# Designing a minibinder against a glutathione transferase

The target is a glutathione transferase from Gammaproteobacteria, possibly one domain of the full protein. The site spans several helices and a loop, mixing nonpolar surface with polar and charged groups.

Target sequence: MTERSRSMDLYFSYLSTYSQKVLLGLYEKDVSFTAHMVDLTDEKDREEYRKLYPFGKVPLLIRDDGRMIPESTIILEYVDSAFEQGPVLIPRDIELGRRTRFMDRMCDLYLNDPVVSLIFESWKPEAERDQALIARSSERIGIMYRFMDDQLGKSGYLAGDTFTMADCAAMPVLFYANSFAPFAAFDNIYRYWEEVSQRPSFLRLKQEAEPYINAVMGER

Starting binder: GDAEIKRKVEEIVKEAKEYKEEYDAAGGKKEEIPPEAQRLLYRILRGAGKLVYAKYENTPNLWEKTAEAQKNVDKIAKGDMEALDKLKAVVE

The binder has 92 residues, so every residue numbered above 100 belongs to the target. All structures and outcomes are computed, and none has been measured. Each variant is made from and compared with the best design so far, initially the starting binder, and its changes are kept only where stated.

## Leu45 to Asn, Gly49 to Asp

Binder Leu45 rests against target Ala184 and Tyr190, while Gly49, also in helix 2, grazes Ala184 and Ala185. The variant comes out far behind in the prediction, with no reliable pose. Polar groups may suit this nonpolar patch poorly.

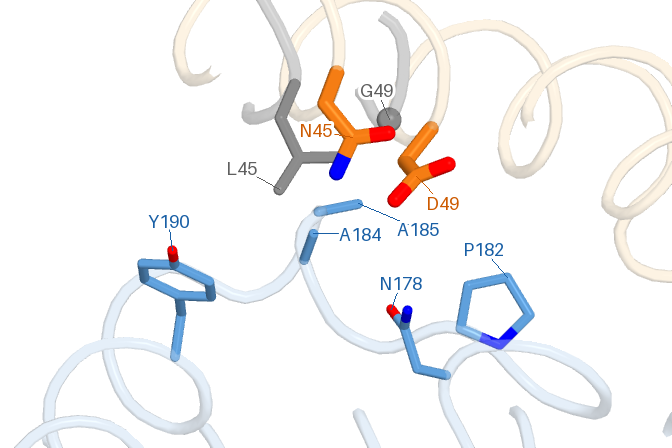
Leu45 to Asn and Gly49 to Asp near Ala184, Ala185 and Tyr190, with old side chains gray, new ones orange and target residues blue. The close-ups each come from a single predicted structure, whose polar contacts are dashed; the discussion ignores those that don't recur across predictions.

## Lys50 to Arg, Tyr53 to Ala

In helix 2, Lys50 touches Ala185 and forms a salt bridge with Asp187. Tyr53 covers Ala185 and Phe186 and hydrogen-bonds to Arg146. The prediction puts this pair far behind, its placement uncertain. Arginine preserves the charge, so the missing ring is a plausible but unproven cause.

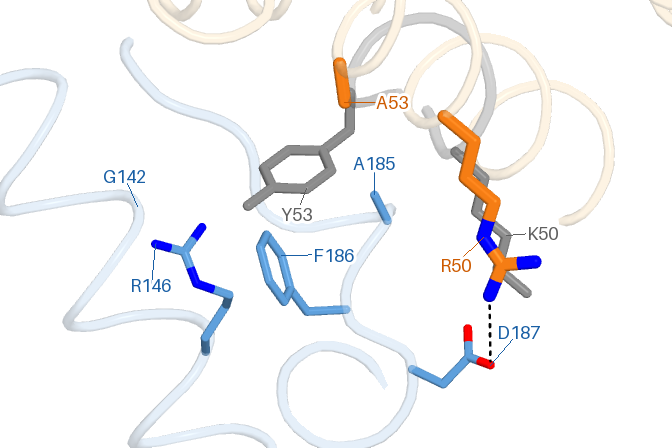
Lys50 to Arg and Tyr53 to Ala near Arg146, Phe186 and Asp187.

## Arg46 to Val, Gln70 to Glu

Arg46 in helix 2 pairs with Asp187, lies against Tyr190 and hydrogen-bonds to Ala184's backbone. Gln70 in helix 3 touches Pro182 and bonds to Asn178's backbone. This variant falls far behind, without a dependable pose. Valine cannot supply arginine's polar bonds, nor glutamate donate glutamine's, so either could matter.

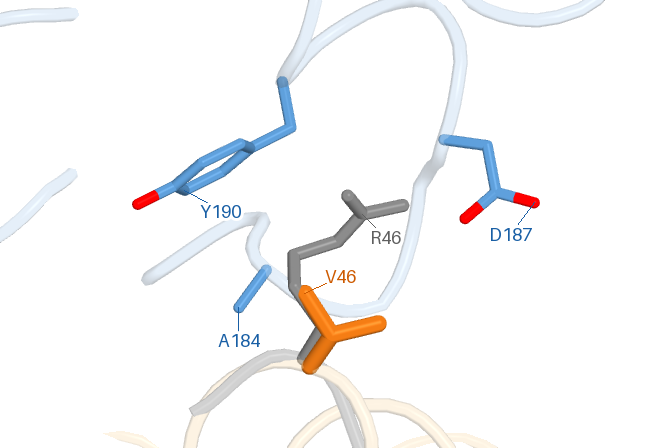
Arg46 to Val near Ala184, Asp187 and Tyr190, overlaid on the earlier pose.

## Leu45 to Thr, Gln70 to Tyr

Leu45 meets Ala184 and Tyr190, and Gln70 meets Asn178 and Pro182. Replacing both leaves the design far behind in the prediction. No convincing complex emerges, perhaps because threonine reaches less far or tyrosine crowds the target loop.

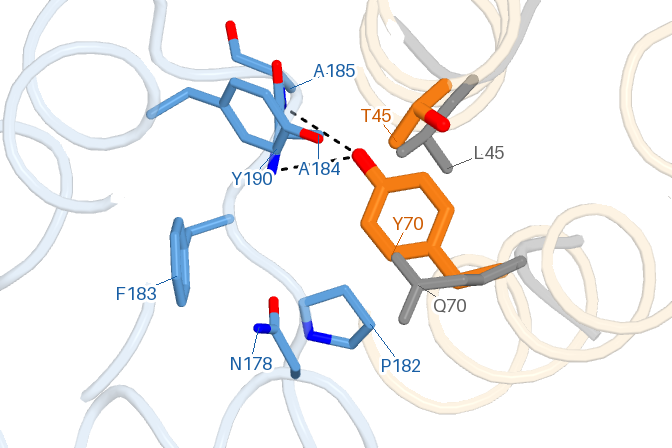
Leu45 to Thr and Gln70 to Tyr near Asn178, Pro182 and Tyr190.

## Lys50 to Ala, Thr66 to Ile

Lys50 pairs with Asp187, while Thr66 in helix 3 sits against Pro182. The variant comes out far behind and cannot be placed reliably. The lost charge, extra bulk beside Pro182, or both may be responsible.

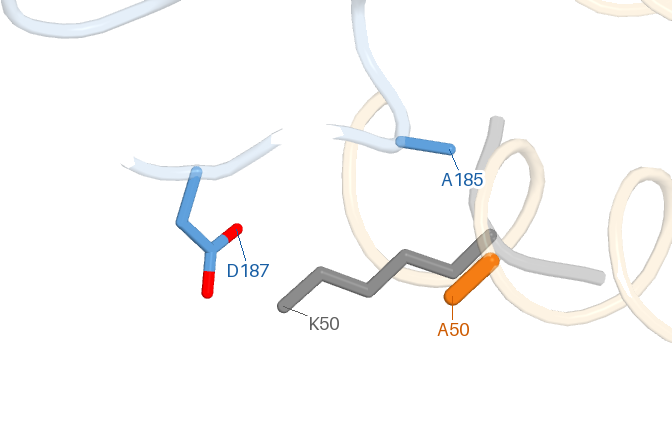
Lys50 to Ala near Ala185 and Asp187.

## Tyr53 to Phe, Trp63 to Met

Tyr53 bonds to Arg146. Trp63 in helix 3 nestles among Leu118, Ser138, Ile141, Tyr145 and Ala181, hydrogen-bonding to Ser138's backbone. In the prediction, this variant comes out behind. Both replacements keep their packing partners, but the Arg146 bond disappears, as do Gln70's bond to Asn178 and Leu45's contact with Tyr190. Methionine may fill the pocket less fully than tryptophan.

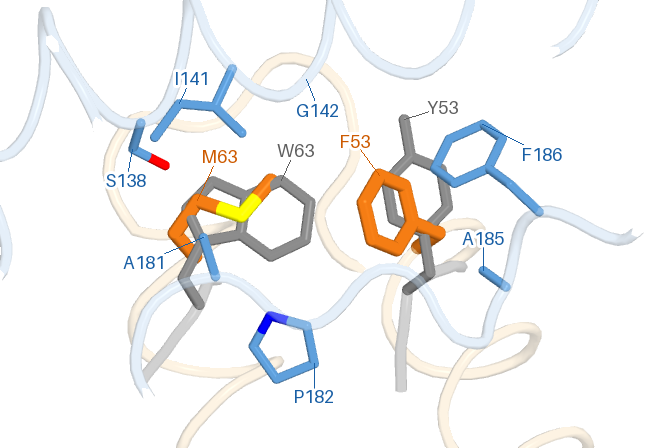
Tyr53 to Phe and Trp63 to Met near Ser138, Ile141 and Phe186.

## Leu40 to Lys, Leu62 to Pro

Neither Leu40 in helix 2 nor Leu62 in helix 3 touches the target steadily. The variant comes out ahead in the prediction, and both changes are kept. Lys40 makes no steady contact and Pro62 only brushes Ser138. However, binder Asn61 now meets Ile134 and hydrogen-bonds to Ser138, and Trp63 reaches Gly142, though Gln70 loses its Asn178 bond. Proline at the helix's start may steady the preceding loop.

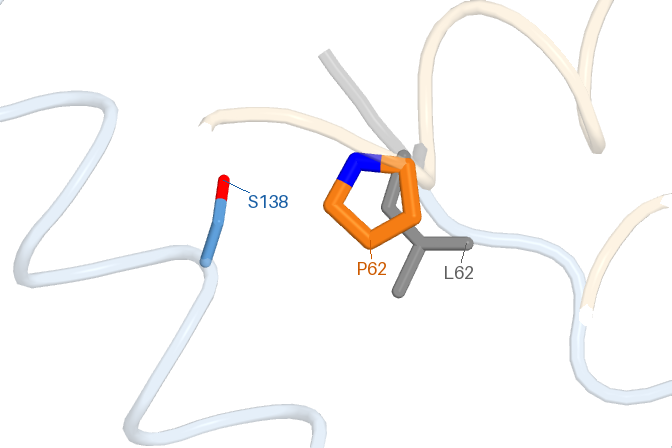
Leu62 to Pro beside Ser138.

## Tyr53 to Phe, Gln70 to Arg

Tyr53 bonds to Arg146, and Gln70 now just rests on Pro182. The predicted result is about level with the best design so far. Phe53 loses the bond but still covers Ala185 and Phe186, Arg70 bonds to Asn178, and binder Ala67 reaches Phe180. Tyrosine's hydroxyl may be dispensable, or the gains may offset its loss.

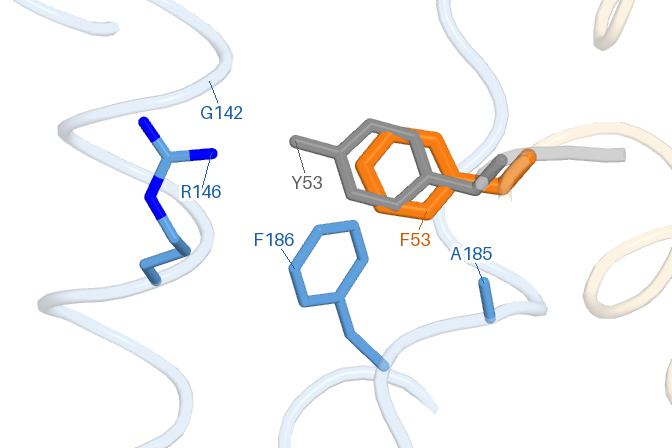
Tyr53 to Phe near Arg146, Ala185 and Phe186.

## Leu45 to Ser, Pro60 to Met

Leu45 lies against Ala184 and Tyr190, while Pro60 in the binder's loop skims Ile134, Ala135 and Ser138. The prediction hardly moves. Ser45 keeps only faint contact and Met60 settles against Ala135, suggesting that leucine's packing is minor or compensated.

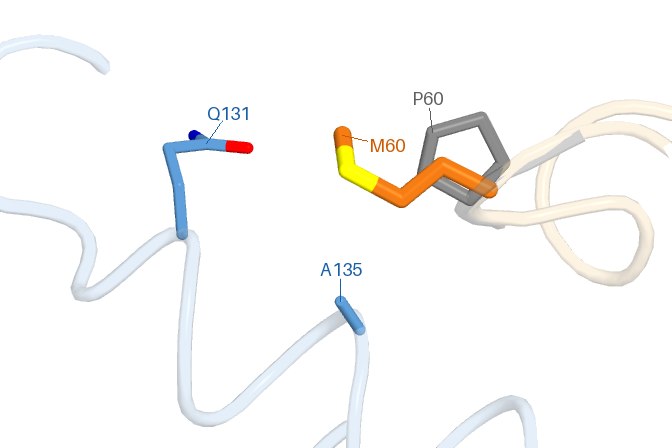
Pro60 to Met near Gln131 and Ala135.

## Arg46 to Trp, Lys50 to Arg

Both original residues form salt bridges with Asp187, and Arg46 also bonds to Ala184. This variant lands far behind, with no trustworthy pose. Bulky, uncharged tryptophan probably disrupts that network, though Arg50 may contribute.

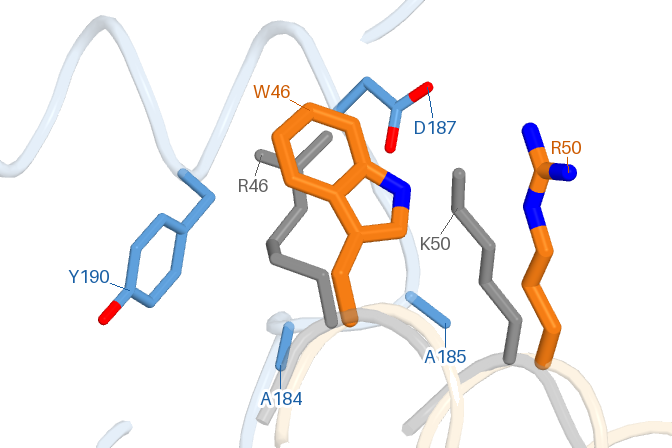
Arg46 to Trp and Lys50 to Arg near Asp187 and Tyr190, overlaid on the earlier pose.

## Pro60 to Ser, Lys71 to Tyr

Pro60 lightly touches the helix around Ala135, and Lys71 in helix 3 has no steady partner. The variant comes out about even. Ser60 is similarly peripheral and Tyr71 finds no partner, which may explain the tolerance. Elsewhere, Lys50 shifts from Ala185 to Ala184, which Leu45 releases.

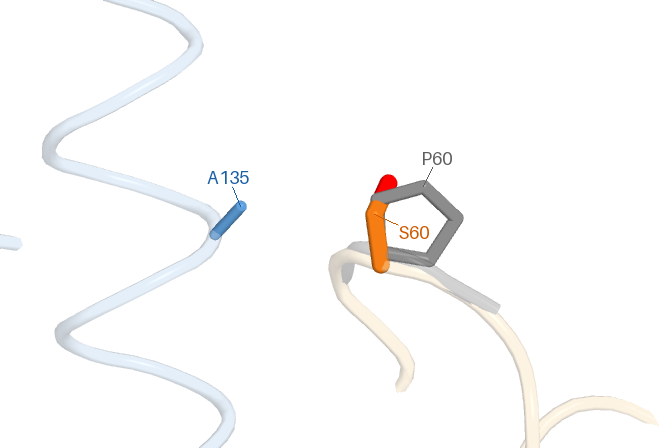
Pro60 to Ser beside Ala135.

## Gly49 to Pro, Gln70 to Thr

Gly49 grazes Ala184 and Ala185, while Gln70 leans on Pro182. The prediction places this variant behind. Pro49 gains packing against Ala184 as Leu45 loses it, and Thr70 scarcely reaches Asn178 and Pro182. A mid-helix proline may distort the binder, and threonine may be too short.

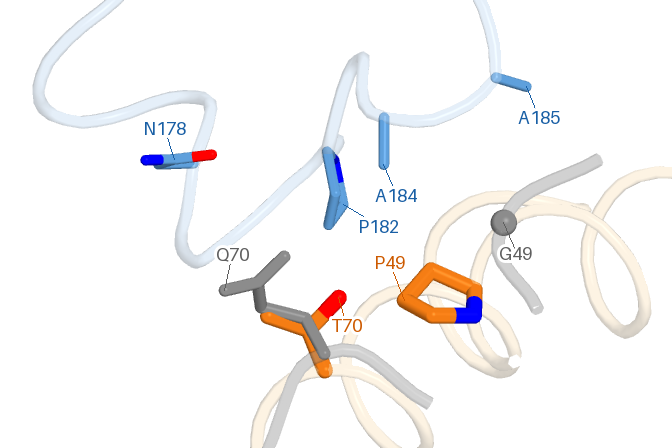
Gly49 to Pro and Gln70 to Thr near Pro182 and Ala184.

## Arg46 to Lys, Trp63 to Gly

Arg46 bonds to Ala184 and Asp187, and Trp63 fills its pocket, now including Gly142 and Phe186. The pair comes out far behind, its pose unresolved. Lysine keeps the charge, so the emptied pocket seems the likelier cause.

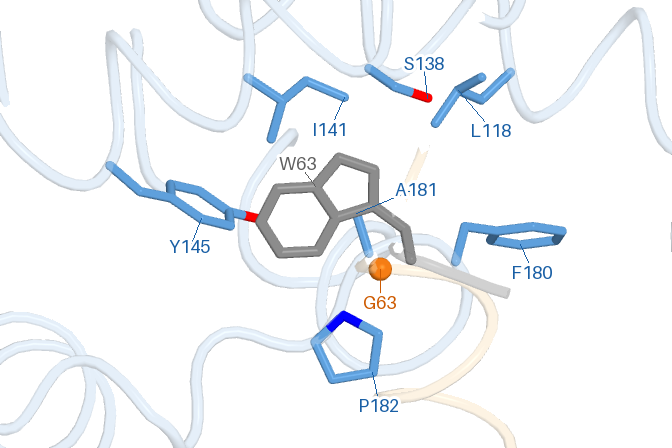
Trp63 to Gly near Leu118, Ile141 and Tyr145, overlaid on the earlier pose.

## Leu51 to Glu, Trp63 to Gly

Leu51 in helix 2 has no steady target contact, whereas Trp63 occupies the pocket. This design also finishes far behind, lacking a reliable pose. The shared glycine points to Trp63's importance, although Glu51 could disturb the binder's fold.

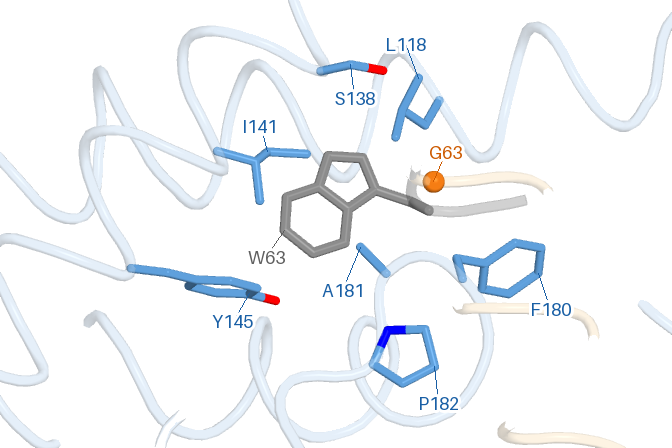
Trp63 to Gly near Ser138, Tyr145 and Ala181, overlaid on the earlier pose.

## Leu45 to Phe, Thr66 to Asn

Leu45 contacts Ala184 and Tyr190, and Thr66 contacts Pro182. In the prediction, the variant drops far behind. Both replacements keep those partners, while Trp63 loses Leu118 and Gln70 regains its Asn178 bond. These shifts do not readily explain so large a drop.

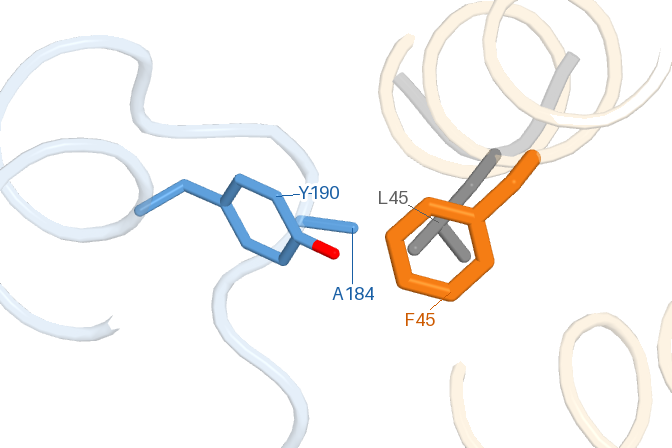
Leu45 to Phe near Ala184 and Tyr190.

## Asn61 to Leu, Pro62 to Ile

Asn61 in the binder's loop touches Ile134 and bonds to Ser138, which Pro62 brushes. The variant comes out far behind. Ile62 still brushes Ser138, but Leu61 has no steady contact and Trp63 loses Phe186, although Gln70 recovers its Asn178 bond. Leucine cannot make asparagine's hydrogen bond, and removing proline may loosen the loop.

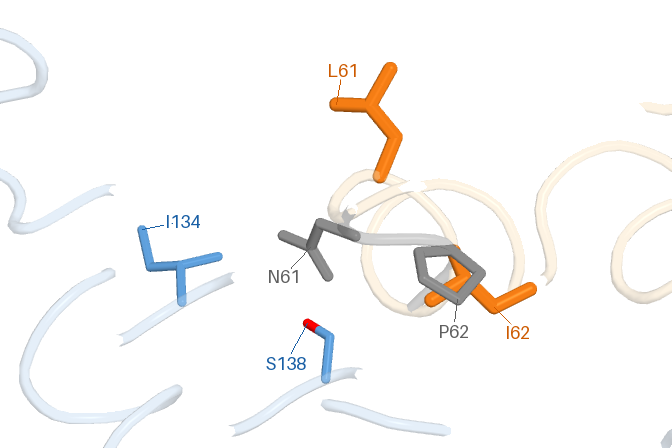
Asn61 to Leu and Pro62 to Ile near Ile134 and Ser138.

## Ile33 to Ser, Gly49 to Met

Ile33, in a binder loop, has no steady target partner, and Gly49 only skims Ala184 and Ala185. The prediction puts this variant ahead, and both changes are kept. Met49 lies across Pro182 and Ala184, and Ala67 gains Phe180, while Leu45 loses Ala184 and Trp63 loses Phe186. Methionine plausibly fills space that glycine leaves empty. Ser33 makes no steady contact but could act indirectly.

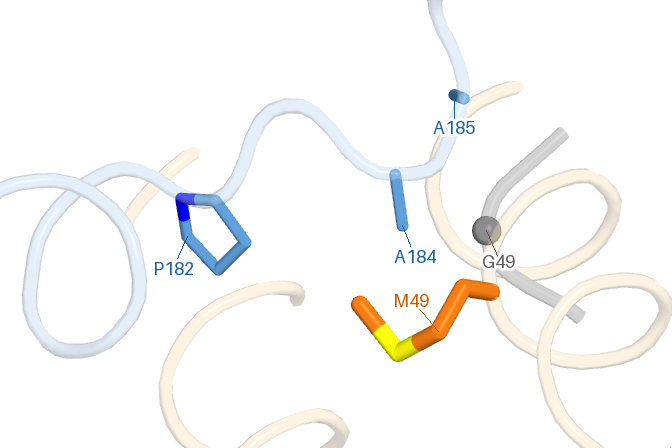
Gly49 to Met near Pro182, Ala184 and Ala185.

## The final design

The best design overall combines Ile33 to Ser, Leu40 to Lys, Gly49 to Met and Leu62 to Pro. It comes out far ahead of the start in the prediction, with a confidently modelled interface.

Final binder: GDAEIKRKVEEIVKEAKEYKEEYDAAGGKKEESPPEAQRKLYRILRGAMKLVYAKYENTPNPWEKTAEAQKNVDKIAKGDMEALDKLKAVVE

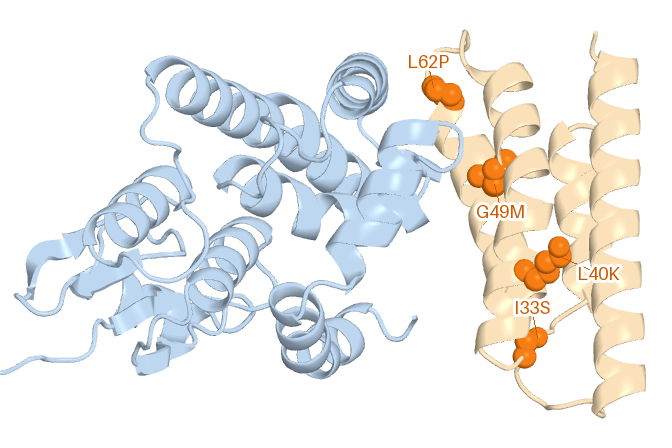
The final complex, with the target pale blue, the binder pale orange and changed side chains as orange spheres.

## What this target wants

Because the changes come in pairs, single-position preferences are inferences. The predictions favor a large aromatic side chain at binder position 63, with tryptophan filling the pocket around Leu118, Ile141 and Tyr145. Nearby, they favor a hydrogen-bonding Asn61 facing Ser138, followed by a rigid Pro62.

Along the target loop, they favor positive Arg46 and Lys50 around Asp187, an aromatic ring at 53 over Ala185 and Phe186, and flexible, nonpolar Met49 against Pro182 and Ala184. Thr66, Ala67 and a long side chain at 70 complete the packing around Pro182, while positions 60 and 71 appear tolerant.

The predictions argue against stripping the rings from 53 or 63, removing the charge at 46 or 50, making 61 nonpolar, or placing aspartate or proline at 49.